# Side-chain swaps in a minibinder against an ester cyclase

The target is an ester cyclase from Paenibacillaceae.

Target sequence: MELEYLEAFPDKRYTVEEMIAQGEKVLVRMTVKGTHTGTFFGTAPTGNSIDVTLYRQYRVVDGKITEHRGWIDMVTMWHQLQAG

Starting binder: EVKLNVEISGNLSFKEFEKEIKKYRKLVEKYEKKASKSQKNLVKFVAYHFILEIYREFYGEKLAAAS

Computed backbone of the complex, before any changes:
């Protein structure tokens, strides 16, 4: 669900680059790569590759993840899809 | 503060996904117990939880595509 829009990139792969913890929070910086072979927000497959930064923030309380949020560099992704 | 050089691929067989899921489930269980003991353990818990979550999503996508 959180990564539903990345279904347009069925060969997607994530690389975990860096993690920073402060108190109960952990921030994860990662790279997602893939090929635009599915429909993305109504855009027909372009065959272009993406290589963008993705962040996830987790909150851990009593050994349980109680919330998480995600951010993706959509602007860069969109530009990459249009470079073809 | 912790660097992980782990690539999580969605282009695996059902058996390969099941193997990765089993592996990371065990790591999550291990570090869930340790998460309160240090920031390094907290980071490892989150890292393995995230990796496990992604493999489960890929597995689910593969199952859906096969139906």
């Amino acid at each position: 669900m959180e990564l539903e829009y990345l279904e347009a990139f069925p060969d997607k792969r994530y690389t975990v680059e860096e993690m920073i913890a402060q108190g109960e929070k952990v921030l994860v910086r990662m790279t997602v790569k893939g090929t635009h072979t599915g429909t993305f927000f109504g855009t027909a497959p372009t065959g272009n590759s993406i290589d963008v930064t993705l962040y996830r923030q987790y909150r851990v309380v009593d050994g349980k993840i109680t919330e998480h949020r995600g951010w993706i560099d959509m602007v860069t992704m969109w530009h990459q899809l249009q470079a073809g | 503060e912790v660097k992980l050089n782990v690539e999580i691929s969605g282009n695996l067989s059902f058996k390969e996904f099941e193997k990765e899921i089993k592996k990371y489930r065990k790591l999550v269980e291990k570090y869930e117990k340790k998460a309160s003991k240090s920031q390094k353990n907290l980071v490892k818990f989150v890292a393995y939880h995230f990796i496990l979550e992604i493999y489960r999503e890929f597995y689910g996508e593969k199952l859906a595509a096969a139906s």

All structures and binding outcomes here are computed predictions, not measurements.

## Variant 1

Q: Is predicted binding impaired by E53L and E57G in the binder's second helix?

A: Yes, impaired. The starting design remains the reference, the best design so far and the basis for the next variant. Binder Glu53 forms a salt bridge with target Arg56, while binder Glu57 only grazes target Leu3. The variant cannot be placed reliably, so any cause is inferred: leucine cannot keep the charge pair, and glycine may loosen the helix.

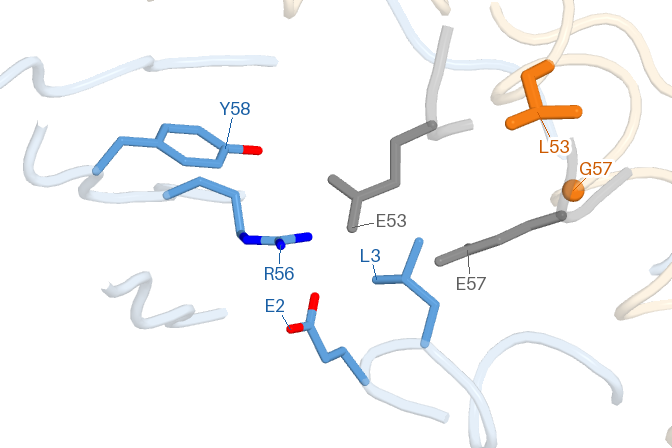
E53L and E57G laid onto the earlier design's pose, with old side chains gray, new ones orange, and target Glu2, Leu3, Arg56 and Tyr58 blue. The close-ups each come from a single predicted structure, whose polar contacts are dashed; a bond that most other predictions lack is treated as absent in the text.

## Variant 2

Q: What is the predicted effect of V46L, E57V and F58Y on binding?

A: Negative. In the reference's second helix, Val46 rests against target Val26 and Tyr58, and Phe58 against target Lys12 and Tyr14. The new contacts are uncertain. A longer side chain or an added hydroxyl might fit these sites poorly, and valine at binder position 57 is a weaker helix former than glutamate.

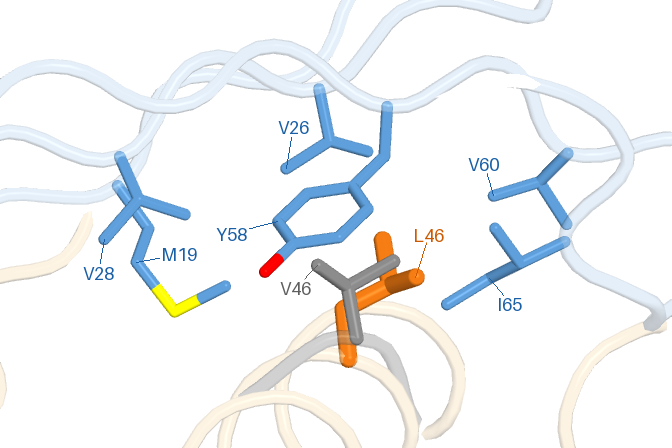
V46L with target Met19, Val26, Val28, Tyr58, Val60 and Ile65.

## Variant 3

Q: Is any binding penalty predicted from F45R and E57L?

A: Yes, a penalty. Binder Phe45, in the second helix, covers target Val60, Gly63 and Ile65. Charged arginine probably suits that nonpolar patch less well. With no dependable model of the complex, however, the loss of binder Glu57 could also be responsible.

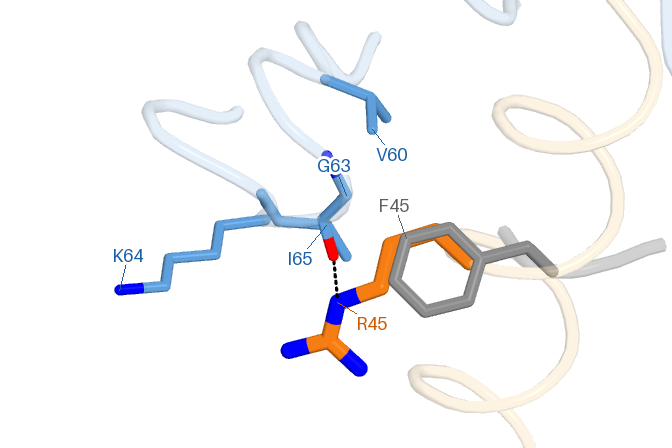
F45R with target Val60, Gly63, Lys64 and Ile65.

## Variant 4

Q: Might the variant with E1S and L4V be expected to bind more poorly?

A: No; it is predicted to bind better, and becomes the reference. In the binder's opening loop, Ser1 settles against target Ile20, which the glutamate only brushed. Binder Val4 keeps leucine's contacts with target Val16 and Met19, adding target Glu18 and a backbone hydrogen bond to target Glu17. Binder Asn5 gains backbone bonds too. Valine's preference for an extended backbone may help the binder pair with the target's strand, though neither swap is tested alone.

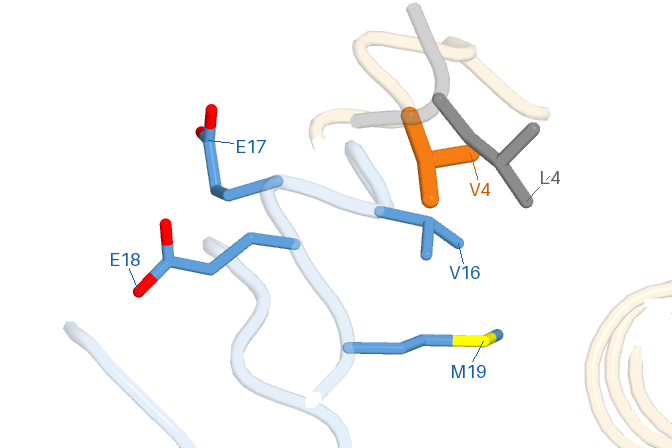
L4V with target Val16, Glu17, Glu18 and Met19.

## Variant 5

Q: Is modelled binding tighter or looser after S1R, E53T and I54F?

A: Looser. The reference's Ser1 touches target Ile20, its Glu53 bonds to target Arg56, Tyr58 and the Met1 backbone, and its Ile54 meets target Met1 and Tyr14. The variant's position is unresolved. Short, uncharged threonine is unlikely to sustain the glutamate's network, and the two bulkier replacements may add strain.

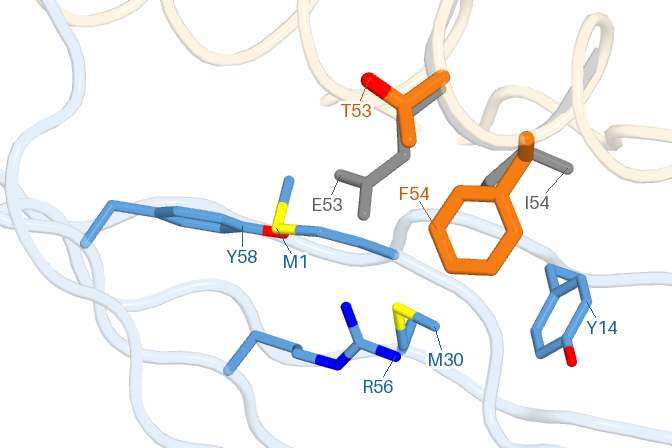
I54F and E53T with target Met1, Tyr14, Met30, Arg56 and Tyr58.

## Variant 6

Q: Do I8F and F45V impair predicted binding?

A: Yes, they do. Ile8, on the binder's strand, bonds to target Tyr14 through the backbone, an interaction that needs no aromatic ring. Valine at binder position 45 would probably cover less of target Val60, Gly63 and Ile65 than phenylalanine does. No trustworthy arrangement emerges to show which swap matters.

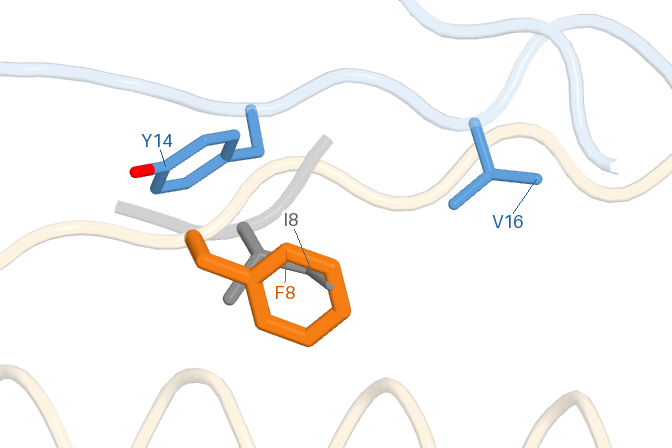
I8F with target Tyr14 and Val16.

## Variant 7

Q: What, is the computed effect of G10W and E32S on binding?

A: Negative. Binder Gly10, in a loop, skims target Lys12, and tryptophan there finds no lasting partner. In the binder's first helix, Ser32 keeps the contact with target Gly63. Farther away, binder Val4 and Asn5 lose their backbone bonds to target Glu17, so replacing the flexible glycine may disturb strand pairing.

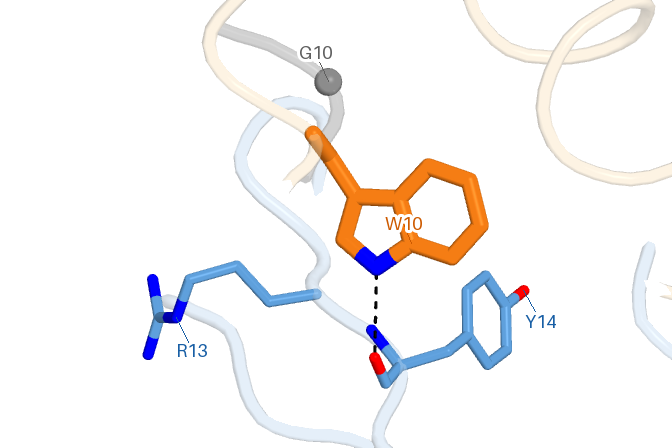
G10W with target Arg13 and Tyr14.

## Variant 8

Q: Do V2R and V43Y carry a predicted binding penalty?

A: None, and no bonus either, so the reference stands. Binder Arg2 retains the backbone bond to target Met19. In the binder's second helix, Tyr43 reaches beyond target Met19 to Ile20, Ala21 and Val26, and hydrogen-bonds to that alanine's backbone. Losses elsewhere, including the bond from binder Asn5 to target Glu17, may cancel these gains.

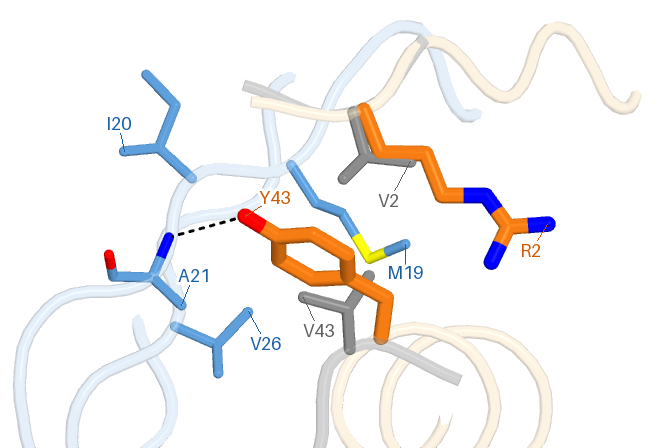
V43Y and V2R with target Met19, Ile20, Ala21 and Val26.

## Variant 9

Q: Should poorer binding be expected with L42F, F50W and E61D?

A: Yes, far poorer binding is expected. All lie in the binder's second helix, where Phe50 is already surrounded by target Met1, Val16, Val28, Met30, Arg56 and Tyr58. Tryptophan may overfill that space, while shortening binder Glu61 may strain its salt bridge to target Lys12. Phenylalanine also adds bulk beside target Val26 and Val60. Without a reliable structure, these remain guesses.

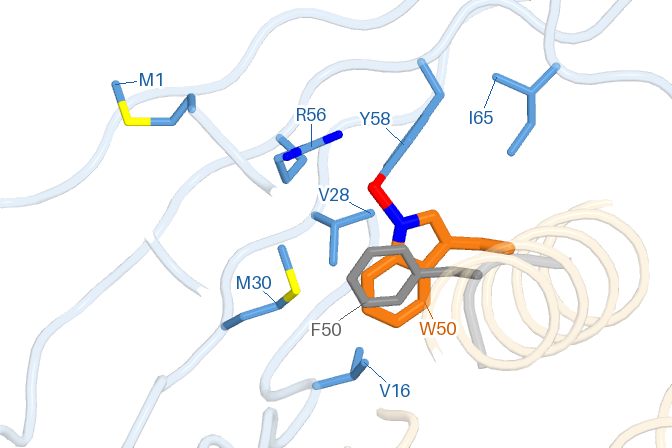
F50W with target Met1, Val16, Val28, Met30, Arg56 and Tyr58.

## Variant 10

Q: Tighter or looser predicted binding after V43W and F58I?

A: Much looser, with no clear placement on the target. Binder Val43 lies against target Met19, and although tyrosine is tolerated there in variant 8, tryptophan may be too large. Alternatively, target Lys12 and Tyr14 may need the flat ring of binder Phe58, which isoleucine cannot imitate.

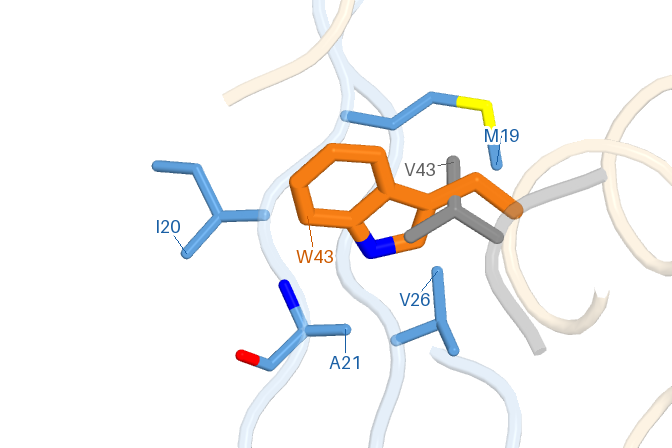
V43W with target Met19, Ile20, Ala21 and Val26.

## Variant 11

Q: Is modelled binding impaired by V2M, E32Q and A47L?

A: Not at all; it is greatly enhanced in the prediction, and this becomes the reference. In the binder's second helix, Leu47 reaches target Val16 as well as Met19, where alanine met only the methionine. Binder Gln32 adds a hydrogen bond to the backbone of target Gly63, and binder Met2 keeps the backbone bond to target Met19. Fuller nonpolar packing and the new bond are plausible causes, though their shares are unknown.

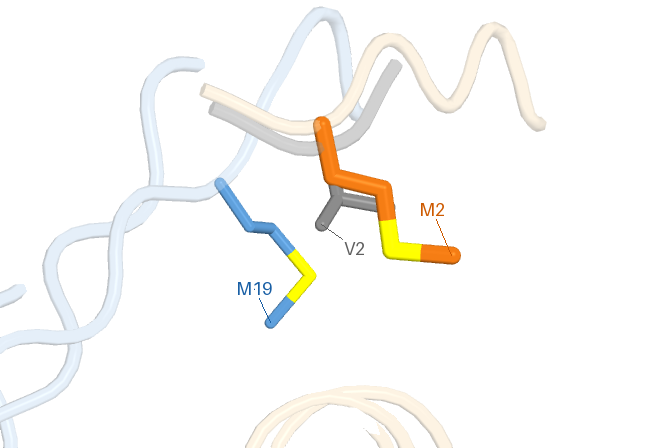
V2M with target Met19.

## Variant 12

Q: How are L42K and I54V predicted to affect binding?

A: Neutrally, and neither swap is kept. Binder Lys42 still lies along target Val26 and Val60, giving up target Glu24 while bonding to the backbone of target Gly23. Its hydrocarbon stem probably stands in for leucine. Binder Val54, though smaller than isoleucine, still reaches target Tyr14.

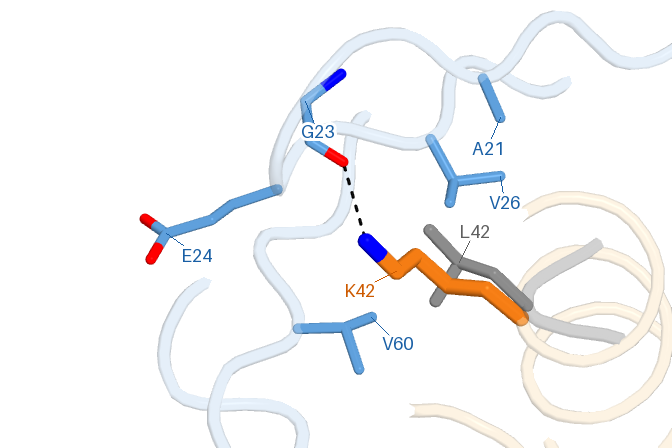
L42K with target Ala21, Gly23, Glu24, Val26 and Val60.

## Variant 13

Q: Any computed binding penalty from Q32L, I54M and E61W?

A: Yes, a large one. Binder Leu32 still touches target Gly63, but its side chain cannot hydrogen-bond. Binder Trp61 leans on target Glu7 and Pro10, forfeiting the salt bridge to target Lys12. Binder Met54 stays against target Tyr14. The lost polar links are a likely explanation, apparently outweighing any relief from removing a negative charge near target Glu7.

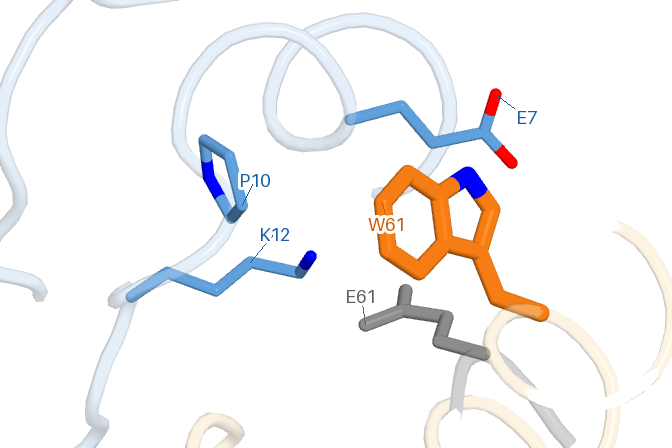
E61W with target Glu7, Pro10 and Lys12.

## Variant 14

Q: Might V4P with L47A be expected to weaken binding?

A: Yes, much weaker binding is expected. Binder Pro4 keeps only target Val16, losing target Glu18, Met19 and the backbone bond to Glu17. Proline has no amide hydrogen and generally pairs poorly in strands. Meanwhile, binder Ala47 falls short of target Val16. Either change could account for the drop.

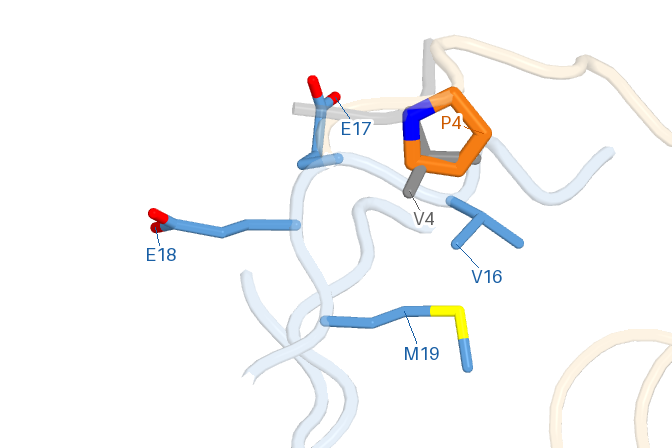
V4P with target Val16, Glu17, Glu18 and Met19.

## Variant 15

Q: Is binding predicted to be tighter or looser after L42F and F50A?

A: Neither, really, so the reference is unchanged. Binder Phe42 maintains contact with target Val26 and Val60. Binder Ala50 leaves target Val16 and Met30 and touches target Tyr58 instead, so the ring appears dispensable in this design. The result also hints that F50W or E61D lies behind the drop in variant 9, although that variant has a different parent.

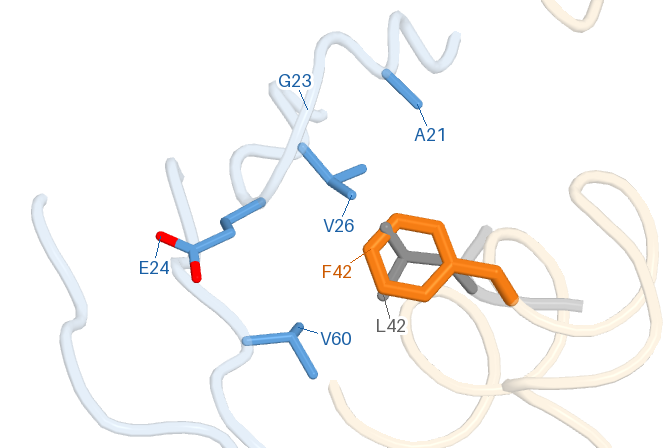
L42F with target Ala21, Gly23, Glu24, Val26 and Val60.

## Variant 16

Q: Is computed binding impaired by S9D, F50V and A64K?

A: No, it is predicted to be enhanced, and all three swaps enter the reference. Binder Asp9, in a loop, rests against target Arg13, which serine scarcely reached, and binder Glu7 gains a salt bridge to that arginine. Late in the binder's second helix, Lys64 pairs with target Glu7, where alanine had no stable contact. Binder Val50 trades target Val16 and Met30 for target Tyr58. Since alanine makes the same trade in the neutral variant 15, the charge pairs seem the likelier source of the gain.

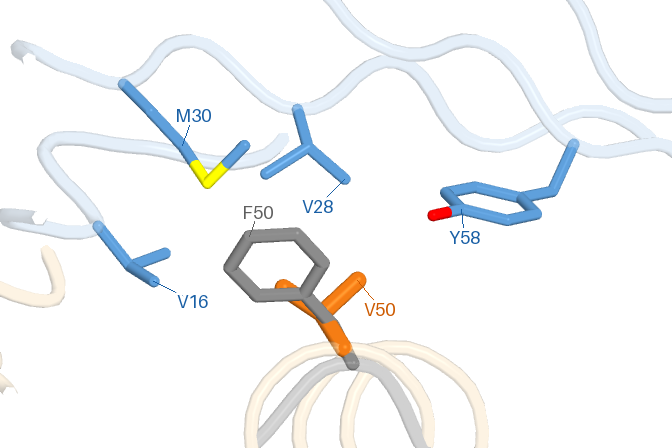
F50V with target Val16, Val28, Met30 and Tyr58.

## Variant 17

Q: What is the predicted effect of V6L, V43A and H49Y on binding?

A: Neutral, and the swaps are not carried forward. On the binder's strand, Leu6 preserves the backbone bond to target Val16. In its second helix, Tyr49 meets target Tyr58 and Ile65 as histidine does. Binder Ala43 largely withdraws from target Met19, a loss perhaps offset by new contacts from binder Gln39 to target Ala21 and Gln22.

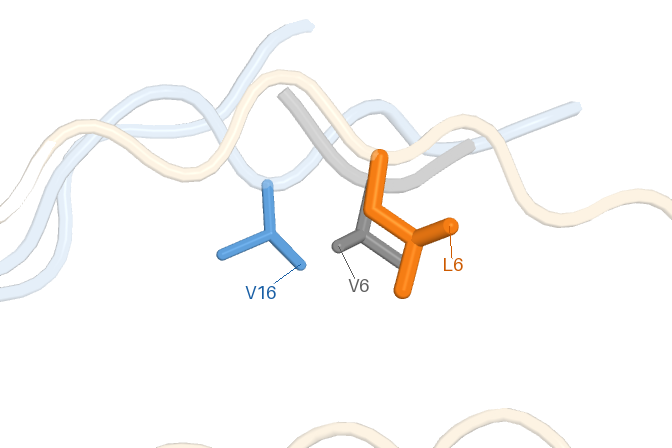
V6L with target Val16.

## Variant 18

Q: Is a binding penalty expected from L42P and L47E?

A: Yes, a heavy one, so the reference stays. Binder Pro42 loses target Val60, hardly reaches target Val26 and may distort the helix. Binder Glu47 loses target Val16 and sets a charge against nonpolar target Met19. Binder Glu57 also loses its bonds to target Lys12 and Tyr14, suggesting that the disturbance spreads along the helix.

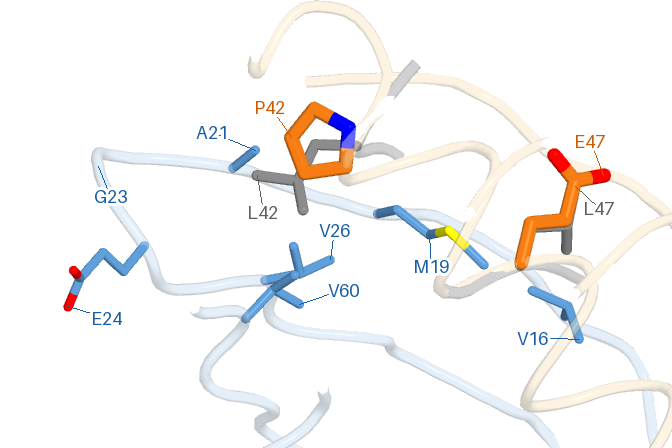
L42P and L47E with target Val16, Met19, Val26 and Val60.

## What the target wants

The best design overall is variant 16, predicted to bind far better than the start. It carries E1S, V2M, L4V, S9D, E32Q, A47L, F50V and A64K.

Final binder: SMKVNVEIDGNLSFKEFEKEIKKYRKLVEKYQKKASKSQKNLVKFVLYHVILEIYREFYGEKLKAAS

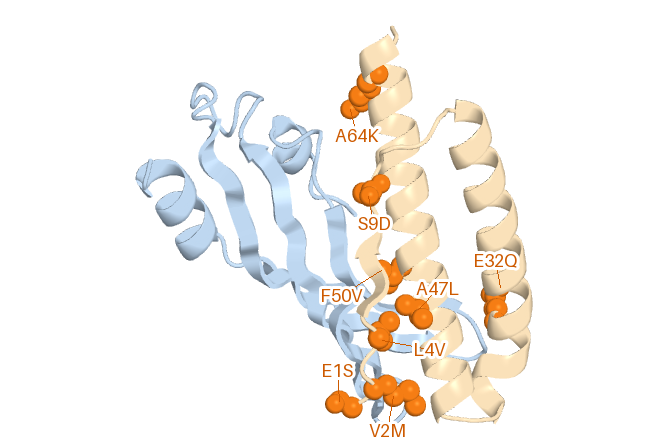
The whole final complex, with the target pale blue, the binder pale orange and side chains that differ from the start as orange spheres.

Because the swaps come in groups, the preferences of single positions are inferences. The predictions favor an extended binder segment whose backbone, at positions 2, 4, 5, 6 and 8, pairs with the target strand from Tyr14 to Met19. Valine suits binder position 4, while positions 2 and 6 accept other side chains.

They also favor a nonpolar face on the binder's second helix. Its Leu47 covers target Val16 and Met19, its Val46 meets target Met19, Val26 and Tyr58, its Phe45 covers target Val60, Gly63 and Ile65, and its Phe58 lies against target Lys12 and Tyr14. Binder positions 42, 43 and 49 allow more variety, position 54 accepts isoleucine or valine, and a small side chain suffices at 50 when Leu47 is present.

Around that face, the predictions favor polar partners: binder Gln32 for the backbone of target Gly63, binder Glu53 for target Arg56, binder Glu57 and Glu61 for target Lys12, binder Glu7 and Asp9 for target Arg13, and binder Lys64 for target Glu7.

On the binder, they argue against proline at 4 or 42, alanine or glutamate at 47, and tryptophan at 10, 43, 50 or 61. Every variant that replaces binder Phe45, Glu53, Glu57, Phe58 or Glu61 is also predicted to bind more poorly, so those residues are safest kept.